# Designing an Fv against an archease domain-containing protein

Target, an archease domain-containing protein from candidate division Zixibacteria: MKRAEFRFEIVEDLASADFIFDAYGRTLEDLFKACATACFTAITEIERVEPSKEYNLMVDGEDQNELLYNYIAELIYLKDTEKSFFSYFEIHIAEDKKSLTSIVKGEPISYDKHVIKTDVKAVTHHRLNITERDGEFVTRMVLDL

Starting Fv (H: heavy chain, L: light chain, each numbered sequentially; target residues carry no prefix): VH: EVQLVESGGGLVQPGGSLRLSCAASGLTYRNYDMRWVRQAPGKGLEWVSLIIPSDDTNYADSVKGRFIISRHNSKNILYLQMNSLRAEDTAVYFCARFRPYKGLDVWGQGTAVTVSA VL: DIQLTQSPSFLSASVGDRVTITCRASQGIYDKLAWYQQKPGRAPKLLIYAAFFRKSGVPSRFSGSGSGTVFTLTISSLQPEDFATYYCQQNLGGQLTFGQGTKLEIK

In silico complex, binder last:
């Protein structure tokens, strides 16, 4: 396991019911992986989620911010419709940053195995702005609980 | 690139049945959440039914128990079986693809259904 | 069910005008609102999604704003091809609902 490819830091906000985090990645794909991982860390103990079932996603958008919003929204939808948690995220972003493909792996929710922390209902575009700092991609993301 | 084409509309008497079809090109229905939406003459849009990739379905209260959405995976055709038709079911029926981050991003041209004695 | 109410229901305007259409939800829907344009005899066309994002090919004179329960669609300089009926639609719940529509007519 390599450190510093991606990370995220939870932002404590006492006035909000939302889950807010800052995400960092050396590549745009690593940033997206950081955001997906942060989302499911809010939902469950992601370490208990076996990546046993594979899902293939295709997502589009007009730019990298829209693409990230759309990707996380698709994951939340997939969680709800497949009644599953995810712990593995492989992302390939097209050069024009208007599409991606992703392999997502996880398993059906089991109350004997998994911990339910919170339900993430939606992602919002508020404060979503991918920038580049010190050789890494950075964004803040707000998830509605 | 993605195109949806509805067919099977027509004139039918109250209490009758009709099956609508929606054929796609550039889209594999099994992978997508699909909707039927209708529009009565001179009126607004009304959601009718959905089917998701797991084959779960749902219906507007006004059609529940009378309409059945389904799809044929190998033919890539979406269906709406309409039974016990009523005058208030008169509308143009559209099929559409739902994307969780966009709503209904692809629509067919619609097929007209008239329920009249 | 989440109810959506559009205002105004009818709007008469001239080419070049700035036009604003409002959609109010009966409960909070975050930013899960889409705007559609429909011309007579045609299927609706997606304009704006997530209250904010323009779909590819939609002119920049169209903009969306709002979150929670109140949302707006603005056309900054009305063009002849913009005369149509506009619908909002929520996609937070499993059952989609539409506003009743706003018909935009040439003055």
């Amino acid at each position: 396991m390599k450190r510093a490819e991606f990370r995220f830091e939870i932002v404590e906000d006492l006035a909000s019911a939302d889950f807010i985090f800052d995400a960092y990645g050396r590549t745009l794909e690593d940033l997206f992986k950081a955001c997906a991982t942060a989302c499911f860390t809010a939902i469950t103990e992601i370490e208990r989620v076996e990546p046993s079932k594979e899902y293939n996603l295709m997502v589009d958008g007009e730019d990298q911010n829209e693409l990230l919003y759309n990707y996380i929204a698709e994951l939340i939808y997939l969680k709800d419709t497949e009644k599953s948690f995810f712990s593995y995220f492989e992302i390939h972003i097209a050069e024009d940053k208007k599409s991606l493909t992703s392999i997502v792996k996880g398993e059906p929710i089991s109350y004997d195995k998994h911990v339910i922390k919170t339900d993430v209902k939606a992602v919002t575009h508020h404060r979503l702005n991918i920038t580049e700092r010190d050789g890494e991609f950075v964004t803040r993301m707000v998830l509605d609980l | 690139e993605v195109q949806l084409v509805e067919s099977g509309g027509g004139l039918v008497q109250p209490g009758g049945s009709l099956r609508l079809s929606c054929a796609a090109s550039g889209l594999t229905y099994r992978n997508y959440d699909m909707r039927w939406v209708r529009q009565a003459p001179g009126k607004g849009l009304e959601w009718v039914s959905l089917i998701i990739p797991s084959d779960d379905t749902n219906y507007a209260d006004s059609v529940k128990g009378r309409f059945i959405i389904s799809r044929h995976n190998s033919k890539n055709i979406l269906y709406l079986q309409m039974n016990s038709l009523r005058a208030e079911d008169t509308a143009v029926y559209f099929c559409a693809r739902f994307r969780p981050y966009k709503g209904l991003d692809v629509w067919g041209q619609g097929t007209a259904v008239t329920v009249s004695a | 069910d989440i109810q959506l109410t559009q205002s105004p229901s009818f709007l008469s305007a001239s080419v070049g005008d700035r036009v604003t259409i409002t959609c109010r939800a009966s409960q909070g829907i975050y930013d899960k609102l889409a705007w559609y344009q429909q011309k007579p005899g045609r299927a609706p066309k997606l304009l704006i999604y997530a209250a904010f994002f323009r779909k590819s090919g939609v002119p920049s004179r169209f903009s969306g704003s709002g979150s929670g329960t109140v949302f707006t669609l603005t056309i900054s300089s009305l063009q002849p091809e913009d005369f149509a009926t506009y619908y909002c639609q929520q996609n937070l719940g499993g059952q989609l609902t539409f506003g009743q529509g706003t018909k935009l007519e040439i003055k």

Every structure and every binding outcome below is computed from modeled complexes of target and binder; none is measured.

## 1. Round 1: H:D33S, H:P100K, H:Y101D and L:Y49M

H:Asp33, in CDR-H1, hydrogen-bonds to Tyr77 and packs against it. In CDR-H3, H:Pro100 packs on Glu74 and Tyr77, and H:Tyr101 on Val59 and Asn70. The framework residue L:Tyr49 hydrogen-bonds to Glu66 and Asn70. All four change at once.

Annotation for this set: probably a much worse binder, by prediction. The model finds no credible placement for the variant, so no new contacts can be read. Replacing the H:Tyr101 ring with a small acid plausibly costs packing on Val59, but the four mutations cannot be separated. The parent stays.

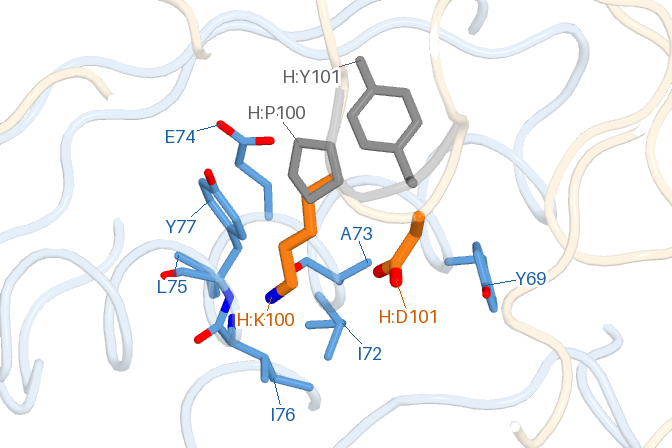
Close-up of H:P100K and H:Y101D laid onto the earlier design's pose, near Glu74 and Tyr77, with old side chains gray, new ones orange and target residues blue. These views use one predicted model apiece and draw its polar contacts as dashes; the discussion ignores those that don't recur across predictions.

## 2. Round 2: L:Y49H and L:F53M

L:Tyr49 is the framework residue bonded to Glu66 and Asn70. Nearby in CDR-L2, L:Phe53 packs on Glu66, Tyr69 and His125.

The variant, judged against the target, shows a large predicted loss in affinity. Again no reliable pose emerges. Both mutations remove an aromatic side chain that was in contact, and histidine may not replace tyrosine's hydrogen bonds, though the pair cannot be untangled. The parent is unchanged.

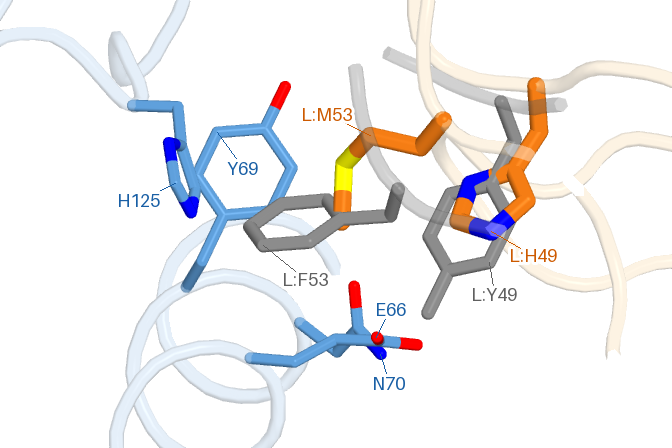
Close-up of L:Y49H and L:F53M beside Glu66, Tyr69, Asn70 and His125.

## 3. Round 3: H:P53R and H:P100S

H:Pro53, in CDR-H2, makes no lasting contact with the target. H:Pro100 packs on Glu74 and Tyr77.

With these mutations made, the binder is predicted to grip the target more tightly than the parent does. H:Arg53 forms a salt bridge with Glu74 and packs on Leu78. H:Ser100 hydrogen-bonds to Glu74 while still packing on Tyr77, and H:Tyr101 gains a hydrogen bond to Asp60. The likely reason is that Glu74 now has a charged partner and a polar one. Both mutations carry forward into the new parent.

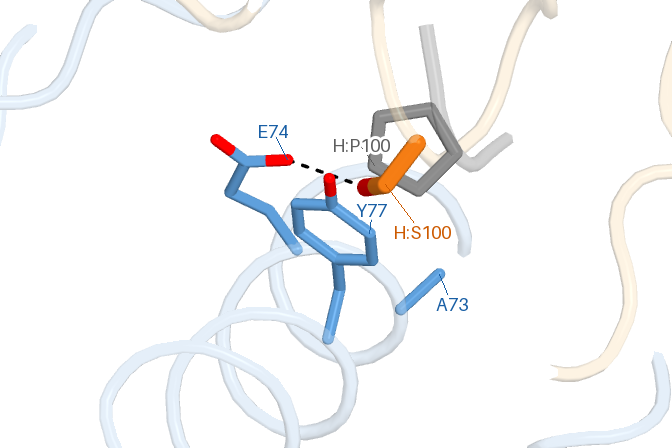
Close-up of H:P100S with Ala73, Glu74 and Tyr77.

## 4. Round 4: H:R35Y and H:R53W

H:Arg35, in CDR-H1, makes only a marginal contact with Tyr77. H:Arg53 holds the salt bridge with Glu74 and packs on Leu78.

The binder with this pair is predicted to underperform the parent. H:Tyr35 finds no stable contact, and H:Trp53 packs on Tyr55 and Leu78 but leaves Glu74 without its salt bridge. Losing that charge pairing is the probable cost. The parent keeps both arginines.

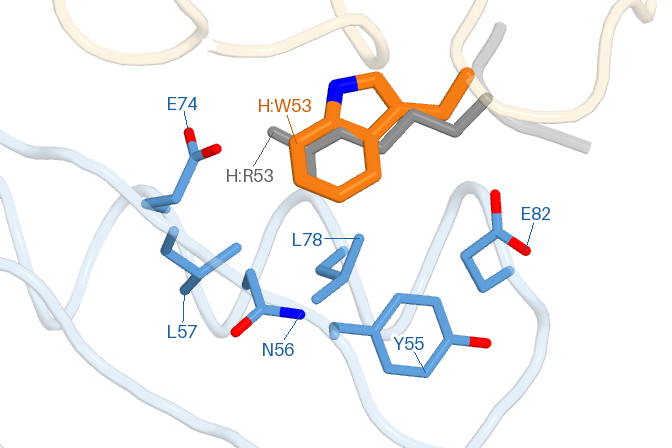
Close-up of H:R53W near Tyr55, Glu74 and Leu78.

## 5. Round 5: H:Y101R and L:F52A

H:Tyr101 packs on Val59 and Asn70 and hydrogen-bonds to Asp60, side chain and backbone. L:Phe52, in CDR-L2, packs on His125.

Given these two mutations, the variant is expected to fall far short of the parent. H:Arg101 hydrogen-bonds to Tyr69 and Asn70 and packs on both and on Ala73, but it gives up Val59 and Asp60. L:Ala52 reaches nothing, and several light-chain contacts around it disappear. Arginine's charge probably suits the spot beside Val59 less well than a ring, though L:F52A may share the blame. Neither mutation is kept.

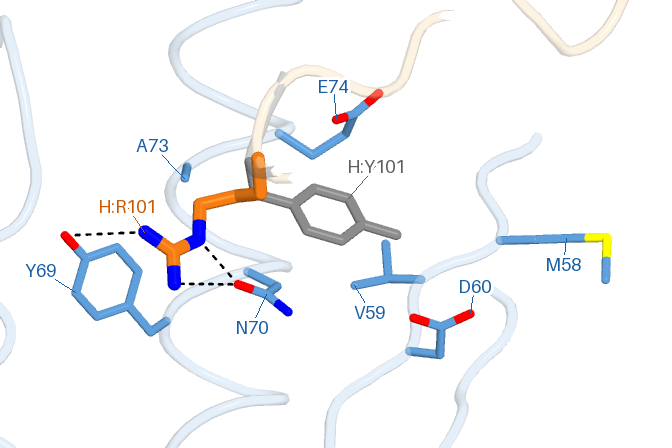
Close-up of H:Y101R with Val59, Asp60, Tyr69 and Asn70.

## 6. Round 6: H:Y101F and L:F53L

The parent's H:Tyr101 combines packing on Val59 and Asn70 with hydrogen bonds to Asp60. L:Phe53 packs on Glu66, Tyr69 and His125.

Logged for this pair: predicted affinity for the target is maintained, about level with the parent. H:Phe101 still packs on Val59 and Asn70 and adds Glu74, without the bonds to Asp60. L:Leu53 keeps Glu66 and His125 but drops Tyr69. The retained aromatic ring plausibly does most of the work at H:101. The parent nevertheless stays as it was.

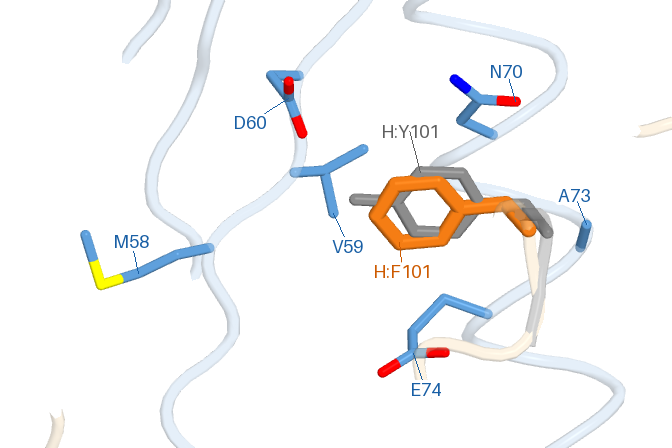
Close-up of H:Y101F with Val59, Asp60, Asn70 and Glu74.

## 7. Round 7: H:R35I and H:Y101K

H:Arg35 grazes Tyr77 and little else. H:Tyr101 is again the residue packed on Val59 and Asn70 and bonded to Asp60.

Annotation: probably a far worse binder, according to the model. No dependable pose is available to show what the new side chains do. Lysine has no ring to pack on Val59, which may matter more than its charge, but H:R35I was made alongside it. The parent is retained.

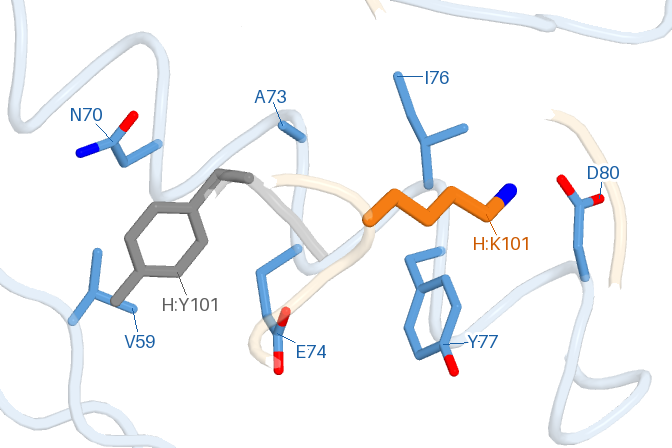
Close-up of H:Y101K laid onto the earlier design's pose, near Val59, Asn70 and Glu74.

## 8. Round 8: H:S100Y and L:A50D

H:Ser100 hydrogen-bonds to Glu74 and packs on Tyr77. L:Ala50, in CDR-L2, packs on Tyr69.

Set against the parent, this variant shows a large predicted loss in affinity. H:Tyr100 packs on Ala73 and Tyr77, with only its backbone now bonding to Glu74. L:Asp50 still packs on Tyr69, yet neighboring light-chain contacts with Glu62, Tyr69 and Asn70 are lost. One plausible cause is the added negative charge facing an acid-rich surface; the bulk of H:Tyr100 may also contribute. Neither mutation carries forward.

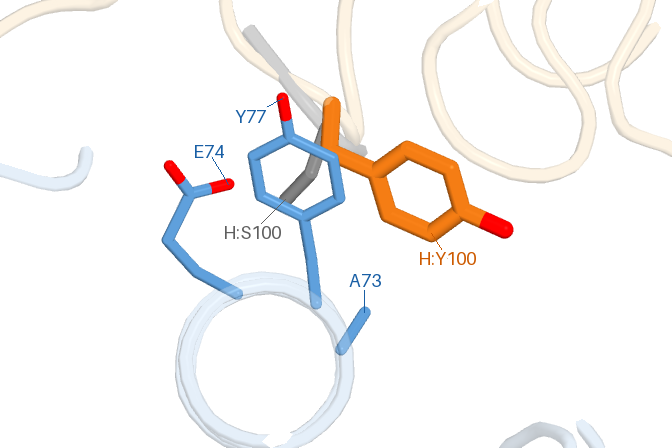
Close-up of H:S100Y with Ala73, Glu74 and Tyr77.

## 9. Round 9: H:R35N, H:K102Y, L:D31I and L:F52L

H:Lys102, in CDR-H3, forms a salt bridge with Asp60. L:Asp31, in CDR-L1, hydrogen-bonds to Tyr69 and packs on Tyr69 and His125, where L:Phe52 also packs. H:Arg35 contributes little.

Once all four are made, the binder is predicted to hold the target more loosely than the parent does. H:Tyr102 hydrogen-bonds to and packs on Asp60, but without a salt bridge. L:Ile31 only packs on Tyr69, while H:Asn35 and L:Leu52 make no stable contact. Fewer charged and polar pairings probably explain part of the loss, with no way to divide it. The parent stands.

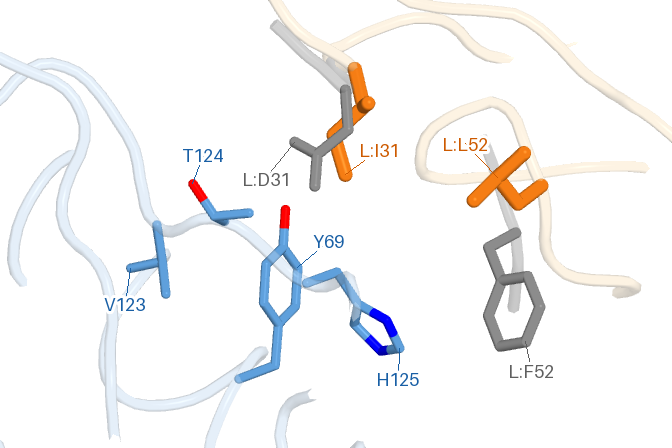
Close-up of L:D31I and L:F52L with Tyr69, Thr124 and His125.

## 10. Round 10: H:N31D, H:S54N, H:D56N and L:G94L

In CDR-H2, the backbone of H:Ser54 hydrogen-bonds to Glu82, and H:Asp56 forms a salt bridge with Lys83. H:Asn31 (CDR-H1) and L:Gly94 (CDR-L3) have no lasting contact.

The binder with these four mutations is predicted to outbind the parent. H:Asn54 hydrogen-bonds to the backbone of Thr81 and packs on Glu82, and L:Leu94 packs on Tyr77. H:Asp31 and H:Asn56 touch nothing steadily, so the salt bridge to Lys83 is gone. New nonpolar packing on Tyr77 is a likely contributor, but the gain belongs to the set. All four join the parent.

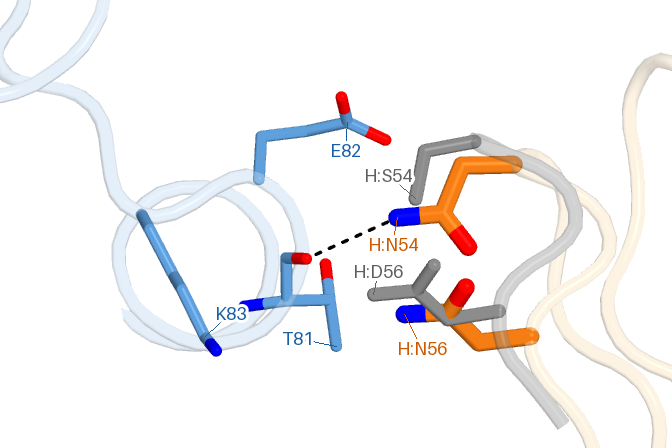
Close-up of H:S54N and H:D56N with Thr81, Glu82 and Lys83.

## 11. Round 11: H:G103S and L:D31E

H:Gly103, at the end of CDR-H3, has no steady contact. L:Asp31 now hydrogen-bonds to Tyr69 alone.

Given this pair, the variant is expected to surpass the parent in binding the target. L:Glu31 bonds to Tyr69 and to His125, side chain and backbone, and packs on Thr124 and His125. L:Lys32 gains a bond to the backbone of Lys121. The longer acid probably reaches more of this strand edge and loop, whereas H:Ser103 makes no contact that would explain a benefit. Both mutations enter the new parent.

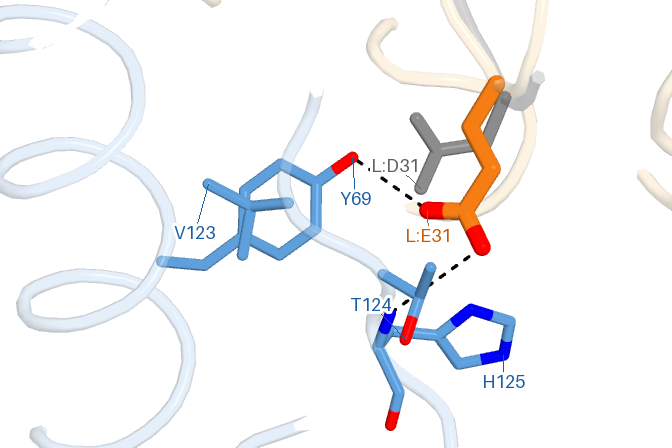
Close-up of L:D31E with Tyr69, Thr124 and His125.

## 12. Round 12: L:F52I and L:L92A

L:Phe52 packs on His125. L:Leu92, in CDR-L3, makes no stable contact.

Logged: affinity for the target is predicted to be maintained, roughly equal to the parent's. L:Ile52 still packs on His125, and L:Ala92 is as uninvolved as leucine was. A branched nonpolar side chain apparently covers His125 well enough. The parent is not replaced.

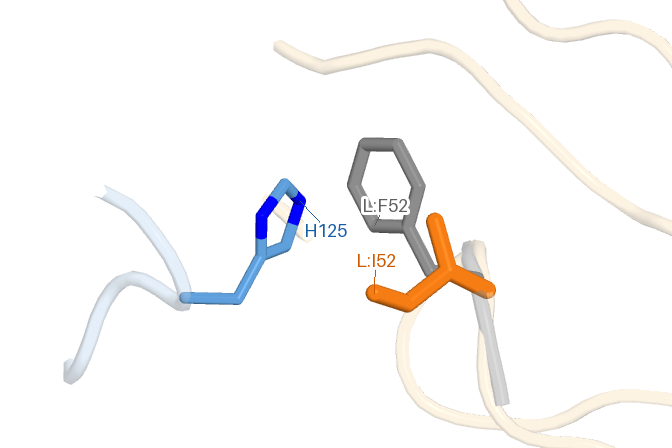
Close-up of L:F52I with His125.

## 13. Round 13: H:N54Y, L:Y30W, L:A50L and L:F52Y

H:Asn54 hydrogen-bonds to Glu82 and to the backbone of Thr81. L:Tyr30, in CDR-L1, packs on Lys121, Ala122 and Asp144; L:Ala50 packs on Tyr69 and L:Phe52 on His125.

Annotation: probably a much worse binder, as modeled. The three light-chain replacements keep their predecessors' packing partners. H:Tyr54 instead packs on Lys53, Tyr55 and Glu82 and bonds to the backbone of Glu54, while L:Glu31 and L:Lys32 lose some of their bonds. Added bulk may disturb the fit, but these contacts do not fully explain so large a drop. The parent remains.

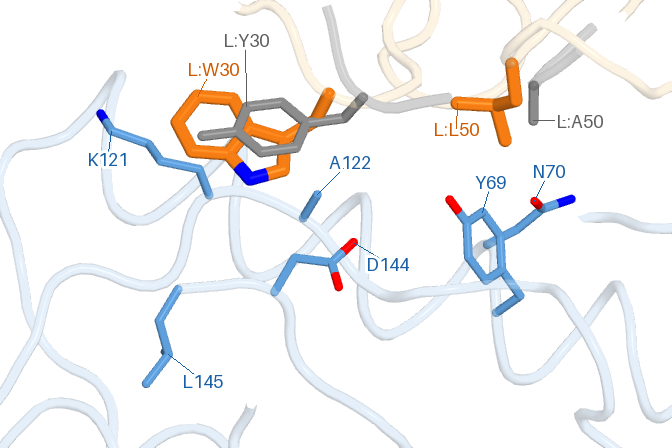
Close-up of L:Y30W and L:A50L with Tyr69, Lys121, Ala122 and Asp144.

## 14. Round 14: H:R99Y, H:S100R, L:E31D and L:Y49I

H:Arg99, in CDR-H3, forms a salt bridge with Asp60, and H:Ser100 hydrogen-bonds to Glu74. L:Glu31 bonds to Tyr69 and His125, and L:Tyr49 to Glu66 and Asn70.

This variant, compared with the parent, shows a large predicted loss in affinity. No trustworthy pose supports a reading of new contacts. Isoleucine's side chain cannot hydrogen-bond to Glu66 or Asn70, which is a reasonable partial explanation among four simultaneous changes. None is carried forward.

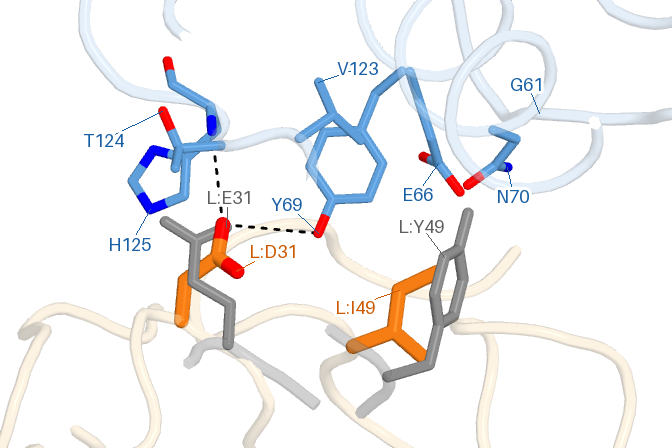
Close-up of L:E31D and L:Y49I with Glu66, Tyr69, Asn70 and His125.

## 15. Round 15: H:I52L and L:F52I

H:Ile52, in CDR-H2, packs on Thr81. L:Phe52 packs on His125.

With both mutations made, the binder is predicted to grip the target about as tightly as the parent does. H:Leu52 still packs on Thr81 and L:Ile52 on His125. Exchanging one nonpolar side chain for another of similar size probably changes little. The parent stays in place.

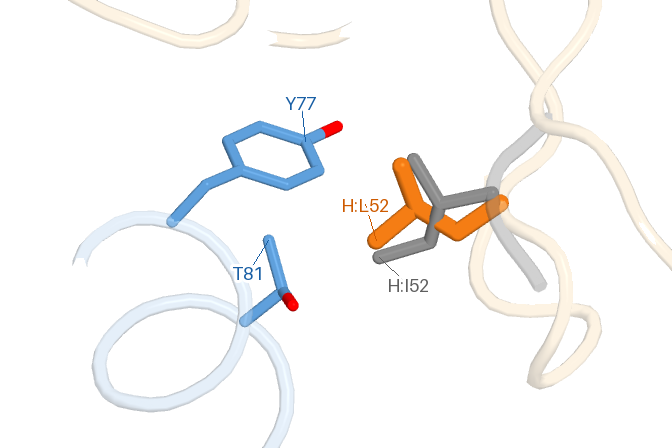
Close-up of H:I52L with Tyr77 and Thr81.

## 16. Round 16: H:K102L and L:E31S

H:Lys102 holds its salt bridge with Asp60. L:Glu31 bonds to Tyr69 and His125 and packs on Thr124.

The binder with this pair is predicted to underperform the parent. H:Leu102 has only slight contact with Asp60, and L:Ser31 has no stable contact at all. Losing a charge pair and a well-connected acid together is the likely cause, in unknown proportion. The parent is unchanged.

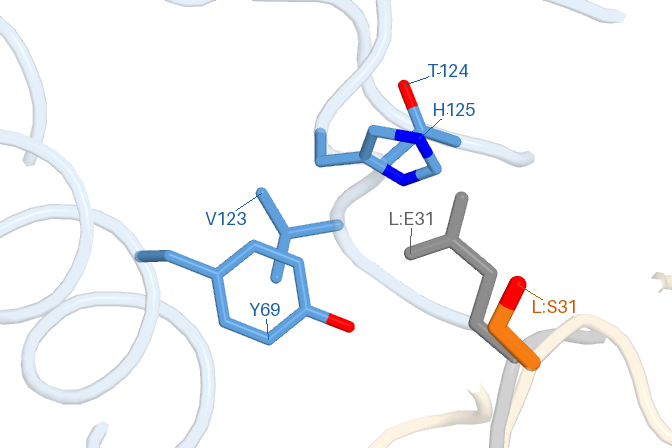
Close-up of L:E31S with Tyr69, Thr124 and His125.

## The final design

The best design is the parent set in round 11. It carries H:N31D, H:P53R, H:S54N, H:D56N, H:P100S, H:G103S, L:D31E and L:G94L, and is predicted to bind far better than the start.

Final Fv: VH: EVQLVESGGGLVQPGGSLRLSCAASGLTYRDYDMRWVRQAPGKGLEWVSLIIRNDNTNYADSVKGRFIISRHNSKNILYLQMNSLRAEDTAVYFCARFRSYKSLDVWGQGTAVTVSA VL: DIQLTQSPSFLSASVGDRVTITCRASQGIYEKLAWYQQKPGRAPKLLIYAAFFRKSGVPSRFSGSGSGTVFTLTISSLQPEDFATYYCQQNLGLQLTFGQGTKLEIK

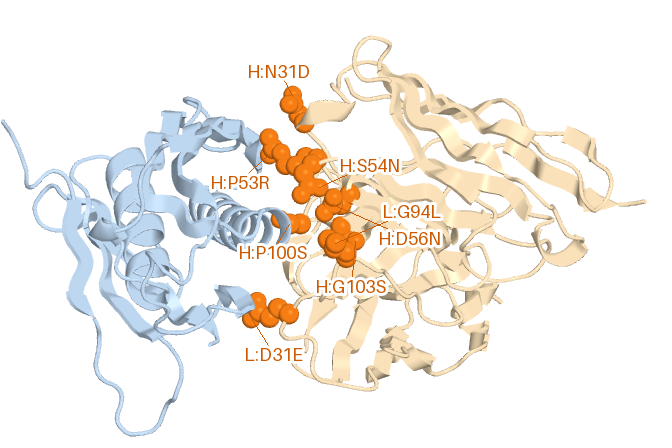
The whole final complex, target pale blue and binder pale orange, with the side chains that differ from the start as orange spheres.

## What this target wants from a binder

The predictions favor a binder that answers an acidic, tyrosine-bearing surface with matched charge, polar groups and rings. In CDR-H3, Asp60 is served by basic residues at H:99 and H:102; the rounds replacing either were predicted losers. H:101 favors an aromatic ring, since phenylalanine was tolerated while aspartate, arginine and lysine all appeared in heavy losses. H:100 favors small, polar serine beside Glu74 and Tyr77; lysine, arginine and tyrosine there all came in sets that fared badly.

In CDR-H2, arginine at H:53 looks better than proline or tryptophan, although in the final model it bonds to the backbone of Asn56 rather than pairing with Glu74. Asparagine at H:54 suits Thr81 and Glu82, and H:52 needs only a nonpolar side chain.

On the light chain, glutamate at L:31 is favored for Tyr69 and His125, over isoleucine or serine. Tyrosine at L:49 is best left alone: every set that changed it was predicted to fail badly, though never by that mutation alone. L:52 accepts phenylalanine or isoleucine against His125, and leucine at L:94 plausibly helps by covering Tyr77. The clearest things to avoid are a lost ring at H:101, lost positive charge opposite Asp60, and, with less certainty, extra bulk at H:54 or H:100 and a new acid at L:50.